The target is a barstar protein from Mucilaginibacter gotjawali, a member of the family known for inhibiting the ribonuclease barnase. The site is a largely helical surface with adjoining loop segments, where acidic side chains lie among aromatic and aliphatic ones. The binder is an antibody Fv, numbered sequentially along each chain rather than by an antibody convention. All structures and binding outcomes described here are computed, and none is measured.

Target sequence: MEMNRIRFEETPRLYNPSLAFVAHLSGVTNKETLLSTLCKELKFPNYFGFNWDALYDLLRDFDWIKERRIVLVHDTLPILDYENLYTYVEILYDSVYDWKDDENHYLEVVFPKDCESIVKEILDNKINPAL

Starting design: VH: EVQLVESGGGLVQPGGSLRLSCAASGFTISSYRMHWVRQAPGKGLEWVASISLDLDSIYYADSVKGRFTISADTSKNTAYLQMNSLRAEDTAVYYCARFTLKVAGAGITYSSYWGQGTLVTVSS VL: DIQMTQSPSSLSASVGDRVTITCRASQSISNFLAWYQQKPGKAPKLLIYSADTLESGVPSRFSGSRSGTDFTLTISSLQPEDFATYYCQQQPFGKTPTTFGQGTKVEIK

The two are predicted to dock like this:
């Protein structure tokens, strides 16, 4: 697994690489706020449907963003139930991997370092599902 | 405060049908996975079914697939278990439950809320 | 798909005894295991979650531990109110449904 595009940082709010579109998320406490905050910070177009499927589609598009490198930084991990967090991390993982080297964009995702074990547990379960 | 109240249990003949209701208060059922768990007299706990409206996701135990249907009505904040083709081995107290594993920062918490149960007796 | 094997199915003990109940998962469930106490005519009551975390309001004589897929509930000094049936539960996580062990009845000797 090539995971240099999913990163864990001690101080995510300070992660601001040059030559990139950088979006920062913090203070998210439910799914509705997560989707609205993503819409604002990633500048989603007005046709965004505010659901998981709509998020999945837009994270593979980015035609409204000029920069090729797009970085989504979680200053804090969203406070969600495990099933919704699992779905969110799954969408992010798939979106990161689905961008090919010859495409107009690529996505990087940053999480807080102290959440690494939880995020990696979800990623392990996605790769090796029990069901 | 979270409360779950089951209703709709009773005596029914084999092959019959019943609909159980679980009225929820203190939270919105569209935001949480709801479960049905049953317990036959003198026996252990058996998970039956779950629904998440938020995730558009439904699961059933193999023992009830094709006979039971879980659903929810957000306007009434109520979950349902439609039980068809009932058998003697379906005789049990049926509990509605909310099991939530929540992630906050690096920490994980678990909450478990149960109703009082409703008795279903399948007897000829 | 995951089976929870709980042992013993019953035990007899006296007030003050140390009681140990075990639960084995058929595959890894991380630490996502809960312990419940159930008294006749009542819904189960959560005691311990995530293998070793004591639920609020539960006496400190209850403790939980994990070794791989083996989980243990311990009551350090059994009290009269502890005579009940105990269940382990695989806590729902990811896309995995929940399952319960078959229970352990703790009876007065």
């Amino acid at each position: 697994m090539e995971m240099n595009r999913i990163r864990f940082e001690e101080t995510p709010r300070l992660y601001n690489p040059s030559l990139a579109f950088v979006a920062h998320l913090s203070g998210v406490t439910n799914k509705e706020t997560l989707l609205s905050t993503l819409c604002k910070e990633l500048k989603f177009p007005n046709y965004f449907g505010f659901n998981w499927d709509a998020l999945y589609d837009l994270l593979r598009d980015f035609d409204w963003i000029k920069e090729r490198r797009i970085v989504l930084v979680h200053d804090t991990l969203p406070i969600l139930d495990y099933e919704n967090l699992y779905t969110y991390v799954e969408i992010l993982y798939d979106s990161v991997y689905d961008w090919k080297d010859d495409e107009n964009h690529y996505l990087e995702v940053v999480f807080p370092k102290d959440c690494e074990s939880i995020v990696k547990e979800i990623l392990d379960n996605k790769i090796n599902p029990a069901l | 405060e979270v409360q779950l109240v089951e209703s709709g249990g009773g005596l029914v003949q084999p092959g019959g049908s019943l609909r159980l209701s679980c009225a929820a208060s203190g939270f919105t059922i569209s935001s949480y996975r709801m479960h049905w768990v049953r317990q036959a007299p003198g026996k252990g706990l058996e998970w039956v079914a779950s629904i998440s409206l938020d995730l558009d996701s439904i699961y059933y135990a193999d023992s009830v697939k094709g006979r039971f249907t879980i659903s929810a009505d957000t306007s009434k904040n109520t979950a349902y278990l439609q039980m068809n083709s009932l058998r003697a081995e379906d005789t049990a107290v049926y509990y509605c439950a909310r099991f939530t594993l929540k992630v906050a920062g690096a920490g994980i918490t678990y909450s478990s809320y149960w109703g009082q149960g409703t008795l279903v007796t399948v007897s000829s | 798909d995951i089976q929870m094997t709980q042992s013993p199915s019953s035990l007899s003990a006296s007030v003050g005894d140390r009681v140990t109940i075990t639960c084995r998962a058929s595959q890894s469930i991380s630490n996502f295991l809960a312990w419940y106490q159930q008294k006749p005519g009542k819904a189960p009551k959560l005691l311990i979650y995530s293998a070793d975390t004591l639920e609020s309001g539960v006496p400190s004589r209850f403790s939980g531990s994990r070794s791989g897929t083996d989980f243990t509930l311990t009551i350090s000094s059994l009290q009269p109110e502890d005579f009940a049936t105990y269940y382990c539960q695989q806590q729902p996580f990811g896309k995995t449904p929940t399952t319960f062990g078959q229970g352990t009845k703790v009876e007065i000797k």

Each design is made from and compared with the baseline, the best design up to that point.

## Design 1: heavy-chain position 101

With tryptophan in place of heavy-chain Leu101, the Fv is predicted to bind far more weakly. In CDR-H3, the leucine rests against target Tyr82, and their backbones share a hydrogen bond. The variant yields no reliable pose, so its contacts are unknown, but the larger indole probably does not fit. Leucine stays.

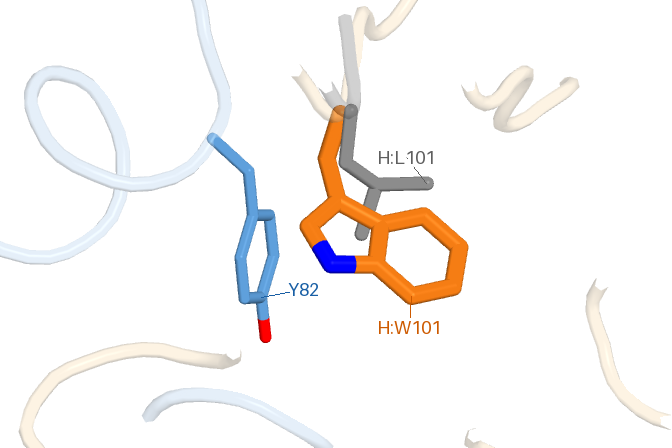
Tryptophan in place of heavy-chain Leu101 beside target Tyr82, with the old side chain gray, the new one orange and target residues blue. Only one of the repeated predictions is pictured each time, with dashes for its possible hydrogen bonds; some don't hold up in repeat predictions, and the text doesn't count them.

## Design 2: heavy-chain position 55

Isoleucine in place of heavy-chain Leu55 pushes predicted binding downward. This CDR-H2 leucine lies against target Glu83 and Asn84, whereas isoleucine keeps only Glu83. Heavy-chain Asp54 also comes close to the like-charged target Asp81. Branching nearer the backbone may suit this surface less well, and the replacement is dropped.

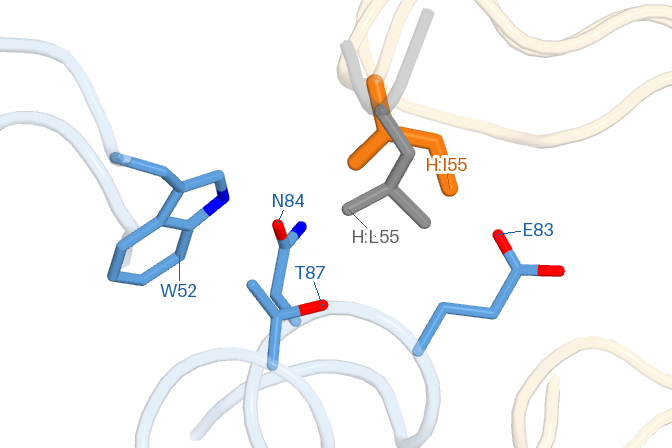
Isoleucine in place of heavy-chain Leu55, with target Trp52, Glu83, Asn84 and Thr87.

## Design 3: heavy-chain position 55

The predicted consequence of valine in place of heavy-chain Leu55 is weakened binding. Valine touches target Glu83 and Thr87 but loses Asn84, and heavy-chain Asp54 again approaches target Asp81. Both β-branched residues thus give up the same contact, suggesting that leucine's shape matters beyond its hydrophobicity. The baseline stands.

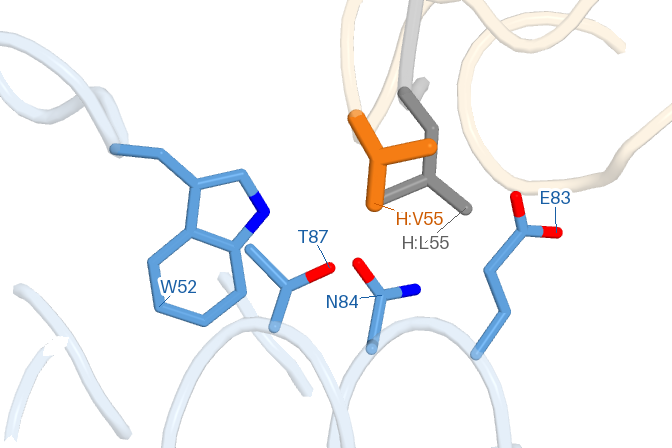
Valine in place of heavy-chain Leu55, with target Trp52, Glu83, Asn84 and Thr87.

## Design 4: light-chain position 97

For arginine in place of light-chain Pro97, the prediction is binding essentially unchanged from the baseline. Neither residue makes lasting contact with the target from this CDR-L3 position, so the added charge apparently finds no partner. Proline is retained.

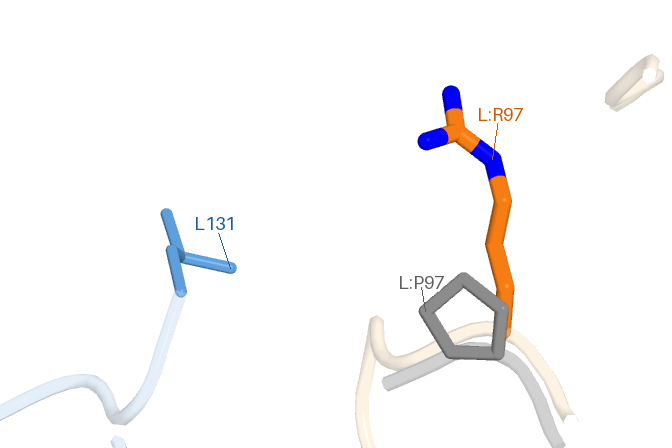
Arginine in place of light-chain Pro97, with target Leu131.

## Design 5: heavy-chain position 102

With isoleucine in place of heavy-chain Lys102, the Fv is expected to bind more strongly. The CDR-H3 lysine only grazes target Ile79, Leu80, Asp81 and Tyr82, forming no salt bridge despite the nearby acid. Isoleucine settles against Asp81. A compact side chain that packs steadily seems more useful here than a flexible, unpaired charge. This design becomes the baseline.

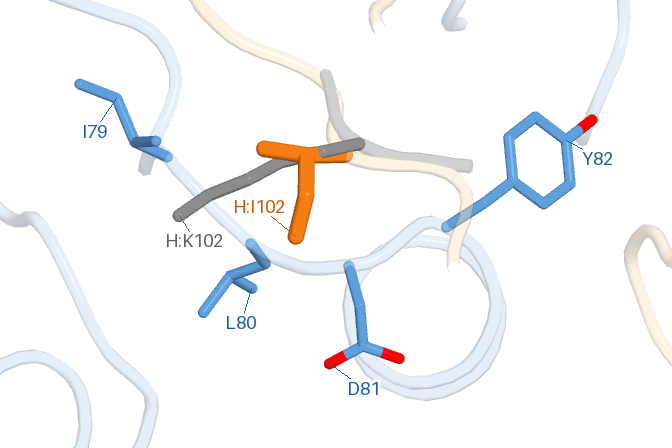
Isoleucine in place of heavy-chain Lys102, with target Ile79, Leu80, Asp81 and Tyr82.

## Design 6: heavy-chain position 101

Tryptophan in place of heavy-chain Leu101, now next to Ile102, drives predicted binding sharply downward. As before, the leucine supplies packing and a backbone hydrogen bond to target Tyr82, and the variant cannot be placed with confidence. The same result in both backgrounds supports the inference that room here is limited. Leucine is kept.

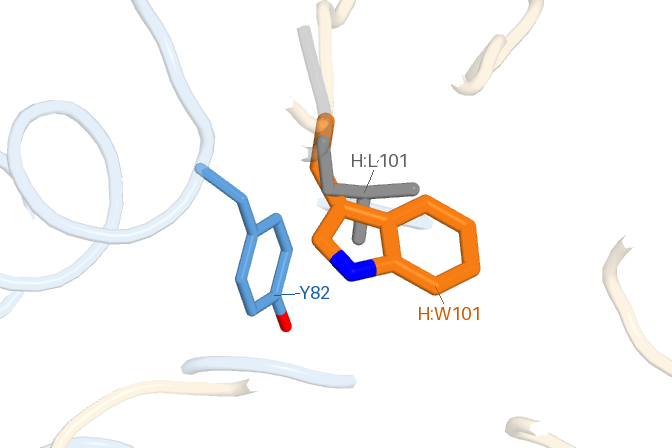
Tryptophan in place of heavy-chain Leu101, with target Tyr82.

## Design 7: heavy-chain position 105

The computed consequence of lysine in place of heavy-chain Gly105 is greatly weakened binding. The CDR-H3 glycine sits at the fringe of target Leu77, Cys115 and Ile118. Lysine gains packing and a salt bridge with target Asp114, but heavy-chain Ile108 loses contact with target Ile118. The loop may need glycine's small size or backbone freedom, and the new ion pair does not appear to compensate. The replacement is discarded.

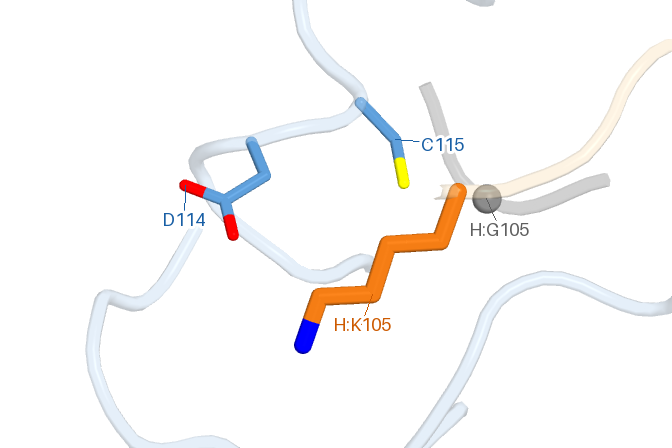
Lysine in place of heavy-chain Gly105, with target Asp114 and Cys115.

## Design 8: light-chain position 30

For tyrosine in place of light-chain Ser30, the prediction is improved binding relative to the baseline. The CDR-L1 serine offers a hydrogen bond to target Glu121. Tyrosine instead lies across Glu121 and Asn125 and hydrogen-bonds to Asp124 and the Asn125 backbone. Light-chain Ile2 also gains contact with target Ala130. A broad ring with a polar tip plausibly suits this helix by providing both coverage and hydrogen bonding. Tyrosine joins heavy-chain Ile102 in the baseline.

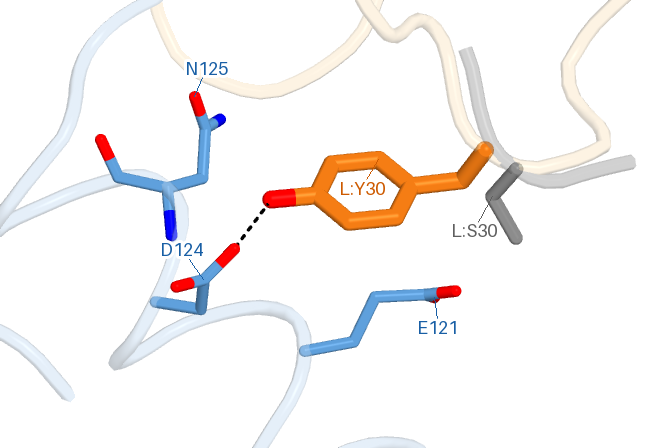
Tyrosine in place of light-chain Ser30, with target Glu121, Asp124 and Asn125.

## Design 9: heavy-chain position 104

With aspartate in place of heavy-chain Ala104, the Fv is predicted to bind about as strongly as before. Both residues touch target Ile79 from CDR-H3. The carboxylate gains no partner and may simply remain exposed to solvent. Alanine stays.

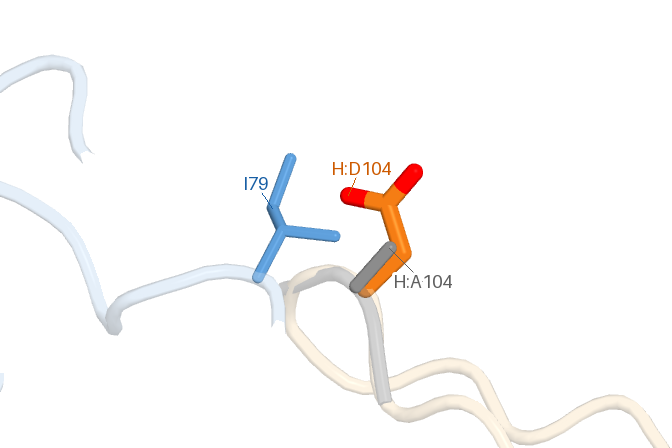
Aspartate in place of heavy-chain Ala104, with target Ile79.

## Design 10: heavy-chain position 33

Lysine in place of heavy-chain Arg33 sends predicted binding steeply downward. The CDR-H1 arginine both lies against target Glu83 and forms a salt bridge with it, while lysine keeps only the bridge. Contacts also lapse on the other chain: light-chain Ile2 and Gln27 lose target Ala130, and light-chain Tyr30 loses its packing against target Glu121. Charge alone seems insufficient, and the flat guanidinium group may help orient the whole Fv. Arginine is retained.

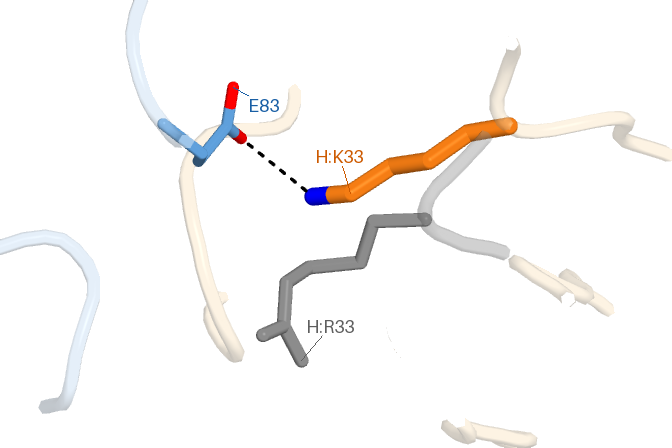
Lysine in place of heavy-chain Arg33, with target Glu83.

## Design 11: light-chain position 32

The expected consequence of lysine in place of light-chain Phe32 is strengthened binding. The CDR-L1 phenylalanine contacts target Tyr82 and Glu121. Lysine preserves the packing against Tyr82 and forms a salt bridge with Glu121. Its hydrocarbon stem and charged tip appear to match this aromatic and acidic pair better than a nonpolar ring does. The replacement is carried into the baseline.

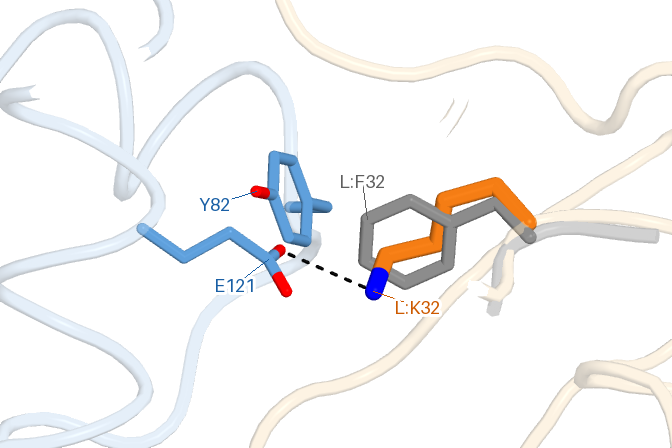
Lysine in place of light-chain Phe32, with target Tyr82 and Glu121.

## Design 12: heavy-chain position 31

For lysine in place of heavy-chain Ser31, the prediction is binding roughly level with the baseline. The CDR-H1 serine has no persistent target contact. Lysine reaches target Glu32 in a salt bridge, while the backbone hydrogen bond between light-chain Asp1 and target Leu131 disappears. The changes may offset each other, or a peripheral ion pair may be worth little. Serine stays.

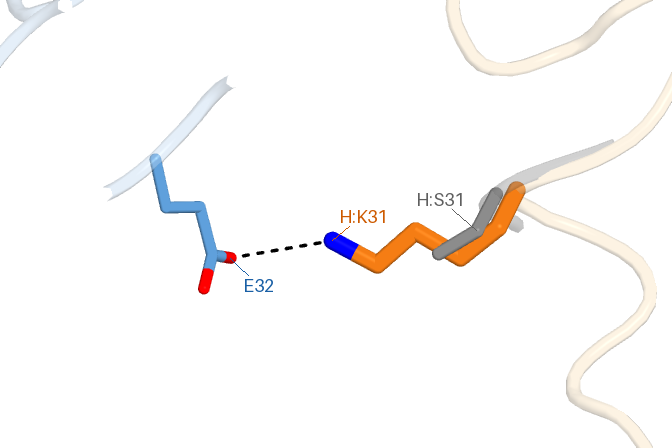
Lysine in place of heavy-chain Ser31, with target Glu32.

## Design 13: heavy-chain position 55

With aspartate in place of heavy-chain Leu55, the Fv is predicted to bind far more weakly. No dependable pose emerges. Aspartate would probably forfeit leucine's packing against target Glu83 and Asn84 while placing negative charge beside Glu83. Together with isoleucine and valine, this suggests a need for both nonpolar character and the reach of leucine. The baseline is unchanged.

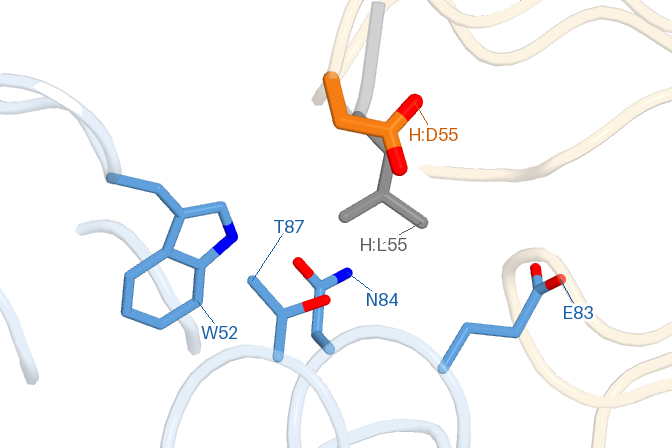
Aspartate in place of heavy-chain Leu55, laid onto the earlier design's pose, with target Trp52, Glu83, Asn84 and Thr87.

## Design 14: light-chain position 30

Asparagine in place of light-chain Tyr30 moves predicted binding downward. Tyrosine's contacts along target Glu121, Asp124 and Asn125 shrink to a hydrogen bond with Glu121, as with the original serine. Light-chain Asp1 also loses its backbone bond to target Leu131. Small polar residues seem unable to span this patch, and tyrosine is kept.

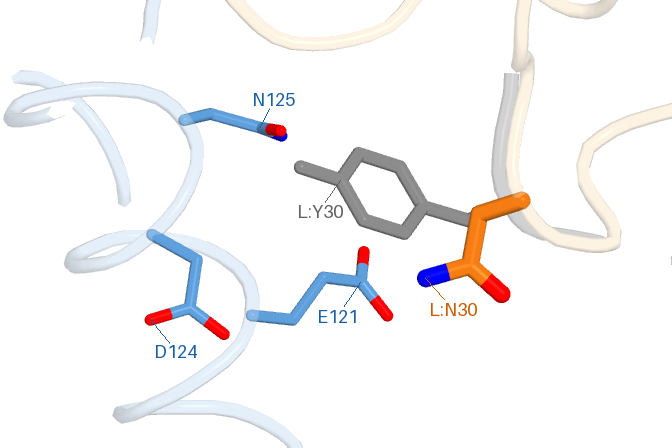
Asparagine in place of light-chain Tyr30, with target Glu121, Asp124 and Asn125.

## The final design

The best design overall is design 11, combining heavy-chain Ile102 with light-chain Tyr30 and Lys32. It is predicted to bind far better than the starting Fv, and its interface is modelled with confidence.

Final sequence: VH: EVQLVESGGGLVQPGGSLRLSCAASGFTISSYRMHWVRQAPGKGLEWVASISLDLDSIYYADSVKGRFTISADTSKNTAYLQMNSLRAEDTAVYYCARFTLIVAGAGITYSSYWGQGTLVTVSS VL: DIQMTQSPSSLSASVGDRVTITCRASQSIYNKLAWYQQKPGKAPKLLIYSADTLESGVPSRFSGSRSGTDFTLTISSLQPEDFATYYCQQQPFGKTPTTFGQGTKVEIK

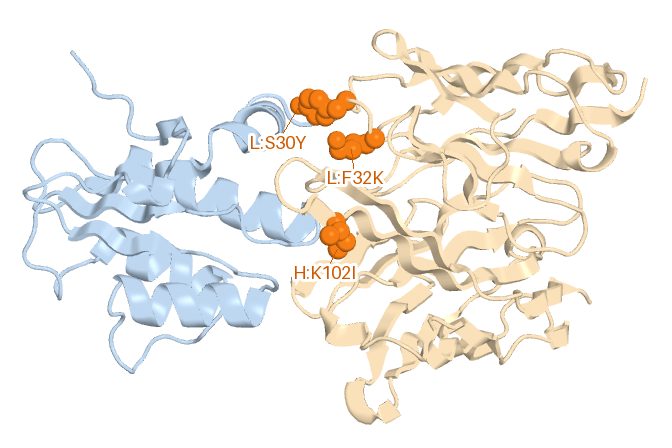
The whole final complex, with the target pale blue, the binder pale orange and side chains that differ from the start as orange spheres.

## What the predictions favor

The modelled interface centers on target Ile79 through Asn84. Heavy-chain Leu101 and Val103 make backbone hydrogen bonds to target Tyr82 and Leu80, respectively, and both surround the Tyr82 ring together with light-chain Lys32 and Phe93. The predictions favor medium-sized aliphatic residues at heavy-chain positions 101 and 102, and glycine at 105, where the baseline preserves the contact between heavy-chain Ile108 and target Ile118. Around target Glu83, they favor heavy-chain Arg33 and Leu55.

On the light chain, they favor tyrosine at position 30 to cover target Glu121, Asp124 and Asn125, and lysine at 32 to pair with Glu121. Light-chain Lys95, against target Tyr86 and Glu90, and light-chain Asp1, Ile2 and Gln27, at the target's C-terminus, extend the interface but are not varied here.

The predictions disfavor tryptophan at heavy-chain 101, β-branched or acidic residues at heavy-chain 55, lysine at heavy-chain 33 or 105, and small polar residues at light-chain 30. Added charge at heavy-chain 31 or 104, or at light-chain 97, makes little predicted difference. Despite this site's acidity, a salt bridge appears to help only when the surrounding packing is preserved.